# Designing a nanobody against acetone carboxylase

A tryptophan on a β-strand, two places along from a lysine, marks this site on acetone carboxylase from Actinomycetes. All structures and binding changes described here came from computation, not from experiment.

Target sequence: MTELICSAKGCRSAADWALRWNNPRLHTPDRRKTWLACDSHRQHLEHFLGARSFLRETIPVADLTADD

Starting nanobody: QVQLVESGGGLVQAGGSLRLSCAASGYTDDIDYDGWYRQAPGKERELVAGIDLFIGILYYADSVKGRFTISRDNAKNTVYLQMNSLKPEDTAVYYCAATYLYHSGEAYWGQGTQVTVSS

Structure prediction before any mutation:
Amino acid sequence: MTELICSAKGCRSAADWALRWNNPRLHTPDRRKTWLACDSHRQHLEHFLGARSFLRETIPVADLTADD
Amino acid sequence: QVQLVESGGGLVQAGGSLRLSCAASGYTDDIDYDGWYRQAPGKERELVAGIDLFIGILYYADSVKGRFTISRDNAKNTVYLQMNSLKPEDTAVYYCAATYLYHSGEAYWGQGTQVTVSS
């Protein structure tokens, strides 16, 4: 099983959230990239993606195993 | 700021192999590698092989599936594209792309490396 660790710089906490995002200048509309966040860093990482409207959804990491 | 440098391109006969490298330098601790793209003359840039780094998922264009492999060497801050069973239609300039944590997910590109596959 892959360990899912918060993407914030220097953080080694387990991630609780997956931030699914898309940059239309780089990605096709159906592609999703994922940043991972613990509870402490969720809002900070959402802020960076949300400022340019790249954030598409924030879901629990348990939901990442669906099939995509 | 990060700098991405592609290398490993060249001229190769059909059926041959090449290994491309994308080395990152400068401010690399926050890099989120995206994958490899290519652009042939007169065509739009297309994704060849992608990586979703933090969840460890890889994906490939149908035209290269089974022939190309993307990988990463964490110790060297380098992403690779192993290209086997090359065909003339693989001829293109190959680019790596990354995004930058804490800055919005905007793209950073290398300058590209030419791959030419002859019959």
């Amino acid at each position: 099983m892959t360990e899912l660790i918060c993407s914030a710089k220097g953080c080694r906490s387990a991630a609780d959230w997956a931030l699914r995002w898309n940059n239309p200048r780089l990605h096709t509309p159906d592609r999703r990239k994922t940043w991972l966040a613990c509870d402490s860093h969720r809002q900070h990482l959402e802020h960076f993606l949300g400022a340019r409207s790249f954030l598409r959804e924030t879901i629990p990491v348990a939901d990442l195993t669906a099939d995509d | 700021q990060v700098q991405l440098v592609e290398s490993g391109g060249g001229l190769v006969q059909a059926g041959g192999s090449l290994r491309l490298s994308c080395a990152a330098s400068g401010y690399t601790d926050d890099i989120d590698y995206d994958g490899w793209y290519r652009q042939a003359p007169g065509k739009e840039r297309e994704l060849v092989a992608g990586i979703d780094l933090f969840i460890g998922i890889l994906y490939y264009a149908d035209s290269v599936k089974g022939r190309f492999t993307i990988s990463r060497d964490n110790a060297k801050n380098t992403v690779y594209l192993q290209m086997n069973s090359l065909k003339p239609e693989d001829t293109a300039v190959y680019y790596c792309a990354a995004t930058y944590l804490y800055h919005s997910g905007e793209a950073y590109w290398g300058q590209g490396t030419q791959v030419t596959v002859s019959s």

Residues are numbered sequentially along each chain, not by an antibody scheme. Every change was made in the binder, and each mutant was compared with the parent sequence, the best design up to that point.

## 1. Y27L/D34G/F54H

Y27L/D34G/F54H ranked far lower than the starting sequence, with no reliable binding pose. Binder D34 in CDR1 had formed salt bridges with target R31 and K33, which glycine cannot do. Binder F54 in CDR2 had rested against target S7, W35 and L36, while Y27 was peripheral. The changes at 34 and 54 were thus the likelier causes.

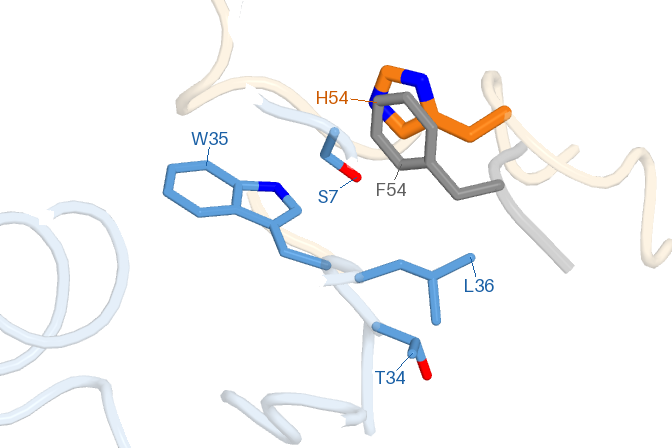
F54H overlaid on the earlier pose, with the old side chain gray, the new one orange and target S7, T34, W35 and L36 blue. Only one of the repeated predictions is pictured each time, with dashes for its possible hydrogen bonds; the text follows the consensus of the predictions, so the two can differ.

## 2. I55F

Predicted affinity fell with I55F. The CDR2 isoleucine had packed against target T34 and L36, and the mutant could not be placed with confidence. Both side chains are hydrophobic, so the ring's size or shape was probably at fault.

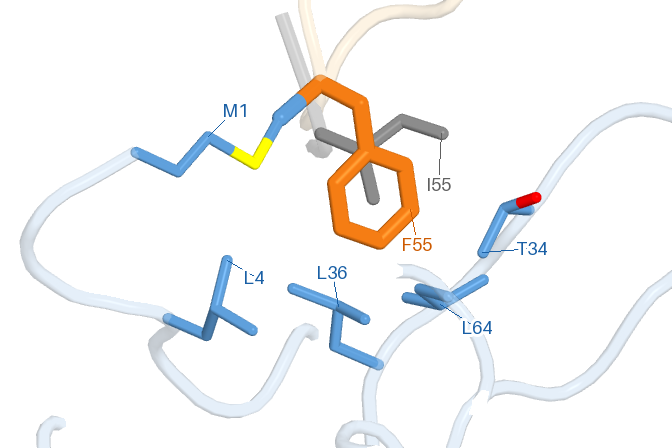
I55F beside target T34, L36 and L64.

## 3. F54H/Y102F/G105R/A107L

F54H/Y102F/G105R/A107L made predicted binding much weaker. In CDR3, Y102 had touched target A8, K9, L45 and F48, G105 had made a backbone hydrogen bond to target N23, and A107 had met target L26. No dependable pose emerged to separate these changes from F54H.

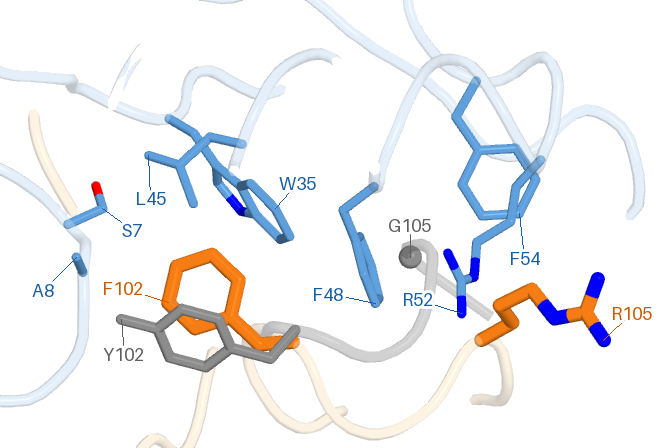
Y102F and G105R with target W35, L45, F48 and R52.

## 4. I57H/Y59R

I57H/Y59R ranked higher and became the parent sequence. Neither CDR2 position had held a steady contact before. Now H57 hydrogen-bonded to the backbone of target D68, and R59 lay against target R31 despite their like charges. These additions may have outweighed a lost backbone hydrogen bond between binder D34 and target R31.

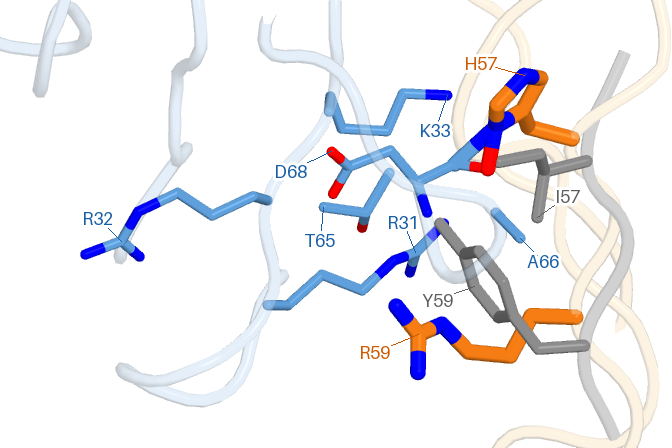
I57H and Y59R near target R31, A66 and D68.

## 5. L101M

With L101M, predicted affinity rose, and the change was kept. The CDR3 leucine had contacted target W35, F48 and F54, with a backbone hydrogen bond to R52. Methionine preserved these and also reached target W21. Its longer, flexible chain probably fitted the aromatic surface better.

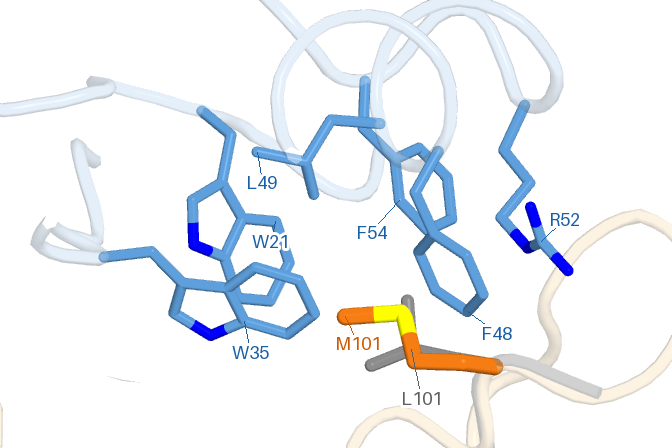
L101M among target W21, W35, F48 and F54.

## 6. I51D/R59D/T99K/G105T

Predicted affinity fell sharply for I51D/R59D/T99K/G105T, which had no convincing pose. Binder I51 and G105 had made backbone hydrogen bonds to target K33 and R25, respectively. Binder R59 had leaned on target R31, and T99 on target W21, N23 and F54. Charges may have been costly in closely packed places, but no change was isolated.

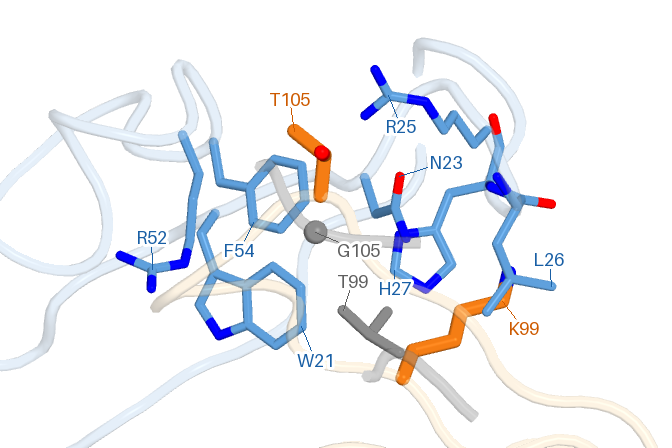
T99K and G105T overlaid on the earlier pose, with target W21, N23 and R25.

## 7. S104Y

S104Y strengthened predicted binding and was carried forward. The CDR3 serine had only grazed the target, whereas tyrosine lay against F48, A51 and R52 on a target helix. The broad ring plausibly covered surface beyond serine's reach. Framework residues Y37 and L47 also gained contacts with target R31.

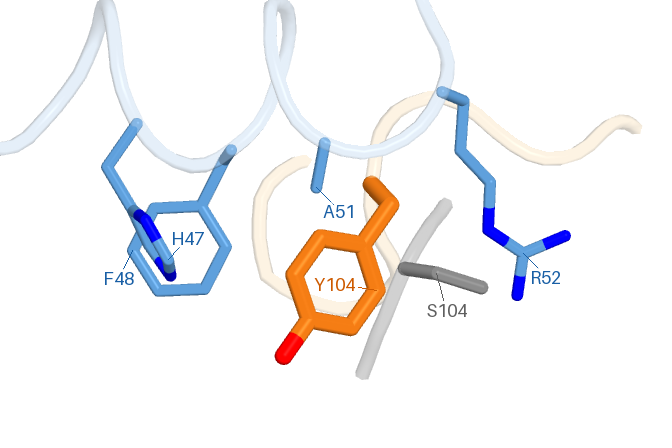
S104Y with target F48, A51 and R52, the old binder overlaid on the new pose.

## 8. G105R

G105R ranked far below the parent sequence. Glycine had made a backbone hydrogen bond to target N23, and the mutant gave no trustworthy pose. CDR3 may need glycine's small size or flexibility here, which would also fit mutants 3 and 6.

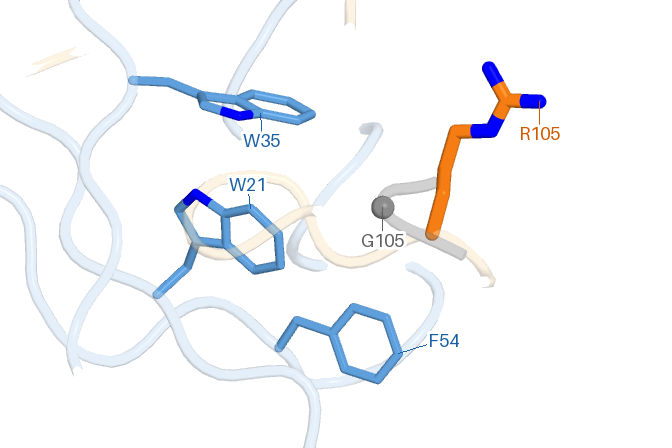
G105R overlaid on the earlier pose, near target W21, W35 and F54.

## 9. M101T

Predicted binding was far weaker with M101T. In the parent sequence, methionine lay against target S7 and W35. Threonine held no steady contact, probably because it was too short. The backbone hydrogen bond between binder I51 and target K33 also disappeared.

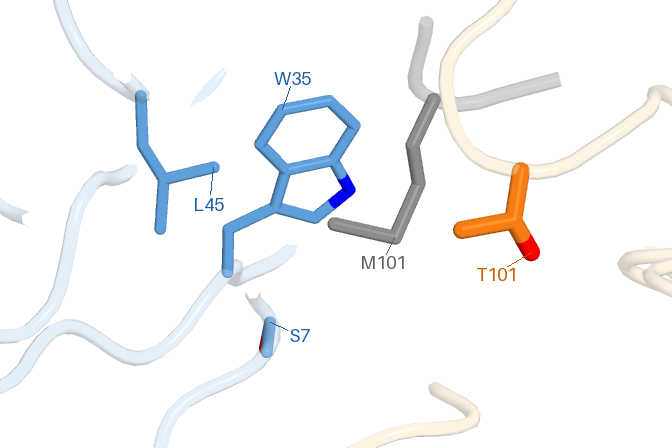
M101T beside target S7, W35 and L45.

## 10. D34E

D34E caused a large fall in predicted affinity and left the pose uncertain. Aspartate had paired with target R31 and K33, hydrogen-bonded to H27 and touched L26. Glutamate has the same charge but an extra methylene, so this network appeared to depend on exact reach.

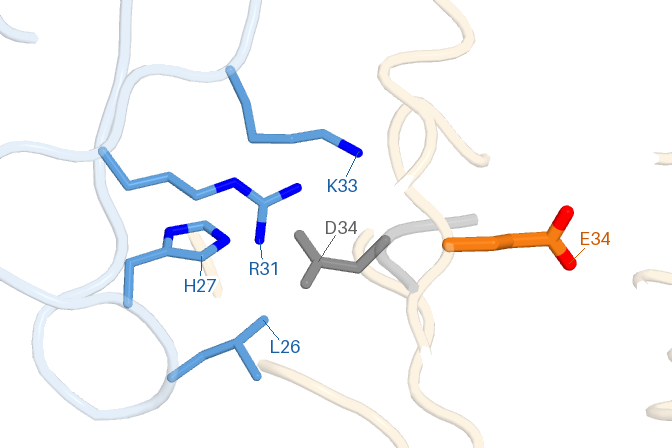
D34E overlaid on the earlier pose, with target L26, H27, R31 and K33.

## 11. Y27R/D32E/I55R/Y104W

The Y27R/D32E/I55R/Y104W mutant ranked much lower and could not be positioned reliably. Binder D32 had bonded to target K33 and W35, I55 had met target T34 and L36, and Y104 had covered the helix. Larger side chains could have disturbed any of these. Binder Y27 had no stable contact to lose.

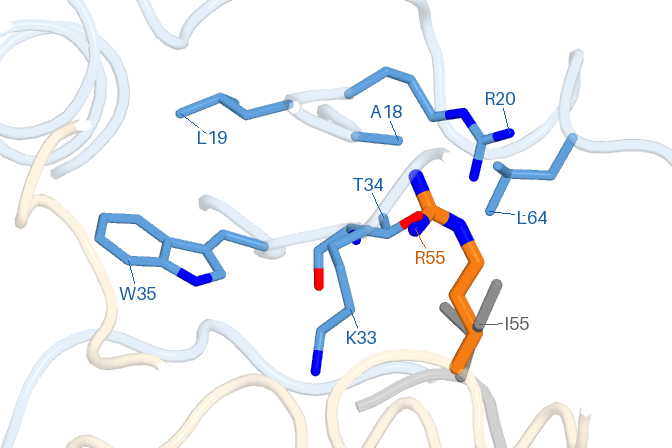
I55R overlaid on the earlier pose, near target R20, K33, T34 and L64.

## 12. D30F/D32A/T99F

D30F/D32A/T99F greatly weakened predicted binding, and no clear pose remained. Alanine removed the carboxylate that had paired with target K33. Bulky rings replaced binder D30, beside target K9, and T99, against target W21. Lost polar bonds, crowding or both may have been responsible.

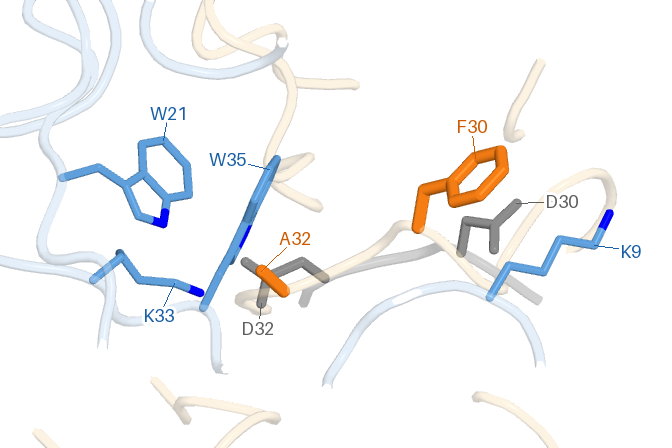
D30F and D32A overlaid on the earlier pose, with target K9, W21, K33 and W35.

## 13. L53F/R59K/A97V/Y102H

Predicted affinity rose with L53F/R59K/A97V/Y102H, and all four changes were kept. In CDR3, V97 packed against target L26, which alanine had hardly reached. Binder K59 retained a salt bridge to target D30 without arginine's close approach to the positive target R31. Either could have helped. Position 53 stayed marginal, while H102 gave up tyrosine's contacts with target K9, H44 and L45 and only brushed F48.

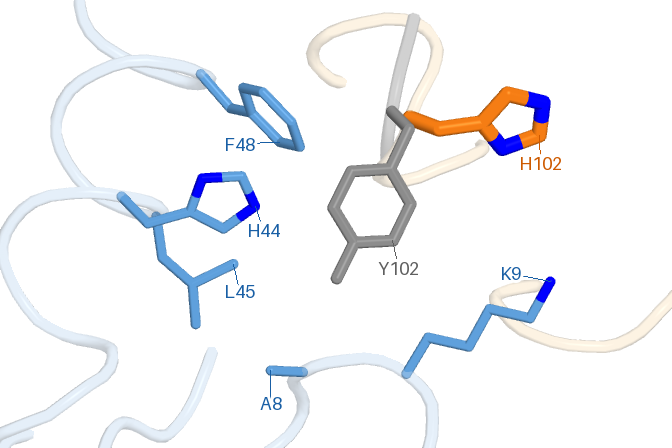
Y102H with target K9, H44, L45 and F48.

## 14. D30N/Y33F/Y100T

D30N/Y33F/Y100T ranked above the parent sequence and replaced it. In CDR1, N30 hydrogen-bonded to the backbone of target S7, where aspartate had lacked a steady partner. An amide can donate such a bond, which may have contributed. Binder F33 kept the backbone hydrogen bond to target K33, and T100 in CDR3 only skimmed target W35.

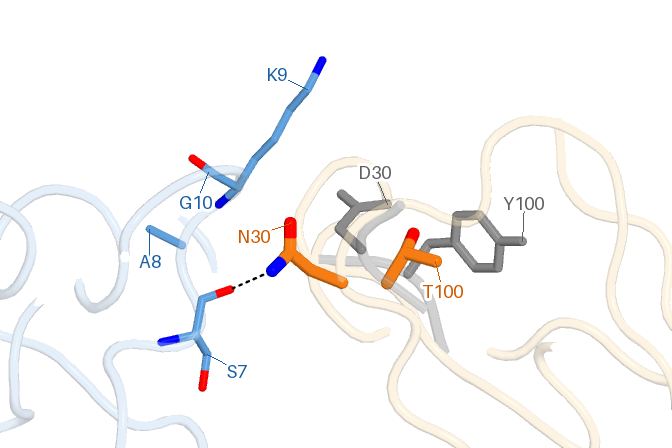
D30N and Y100T with target S7, A8, K9 and G10.

## 15. D32L

With D32L, predicted affinity fell steeply. Leucine still touched target W35, but lost aspartate's hydrogen bond to it and the salt bridge to target K33. Nearby binder residues D29, N30 and F33 lost contacts too, suggesting that the aspartate had helped hold CDR1 in place.

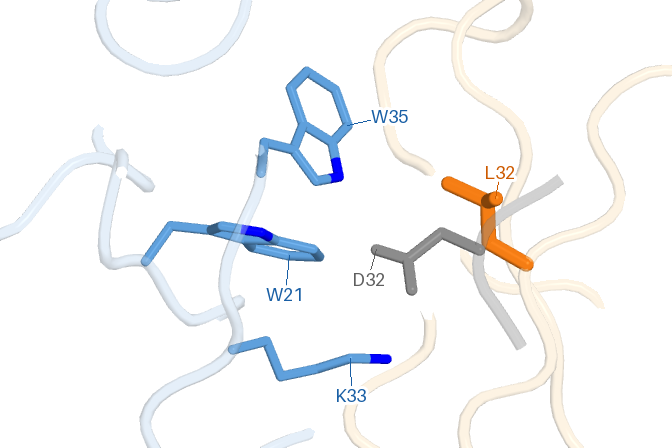
D32L beside target W21, K33 and W35.

## 16. V97G

V97G gave much weaker predicted binding. Glycine lost valine's contact with target L26, although binder D34 and A107 now touched that leucine. Binder Y104 also came away from target F48 and A51, so valine may have supported the shape of CDR3 as well.

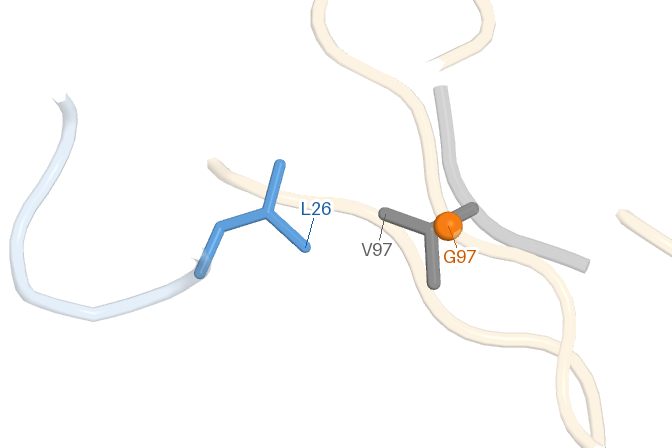
V97G next to target L26.

## The final design

Mutant 14 was the best overall and ranked far higher than the start, with a confidently predicted interface. It carried D30N/Y33F/L53F/I57H/Y59K/A97V/Y100T/L101M/Y102H/S104Y.

Final sequence: QVQLVESGGGLVQAGGSLRLSCAASGYTDNIDFDGWYRQAPGKERELVAGIDFFIGHLKYADSVKGRFTISRDNAKNTVYLQMNSLKPEDTAVYYCVATTMHHYGEAYWGQGTQVTVSS

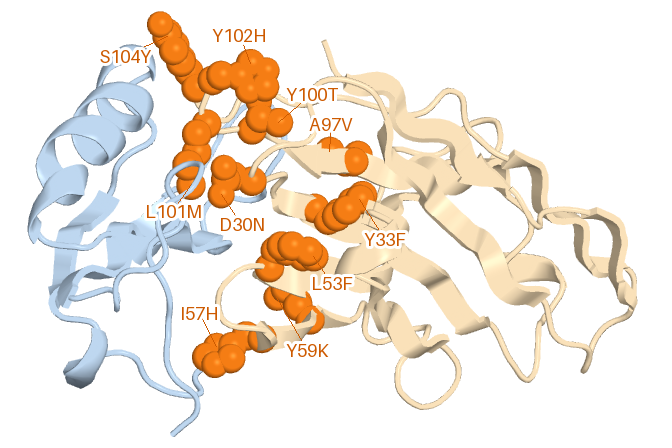
The final complex, with the target pale blue, the binder pale orange and side chains that differ from the start as orange spheres.

## What this target wants from a binder

The predictions favored aspartates at binder positions 32 and 34, facing target K33 and its neighbors H27, R31 and W35. Hydrophobic packing did not substitute at 32, nor did a longer acid at 34. In CDR2, D52 hydrogen-bonded to target T34, while binder F54 and I55 covered the strand from T34 to L36.

In CDR3, the predictions favored methionine at 101 against target W35, tyrosine at 104 against the helix and glycine at 105. Valine at 97, against target L26, was preferred to glycine. Binder N30, H57 and K59 belonged to higher-ranking mutants but were never tested alone.

The predictions argued against a ring at 55, a short polar side chain at 101, bulk at 105 and removal of the side chain at 97.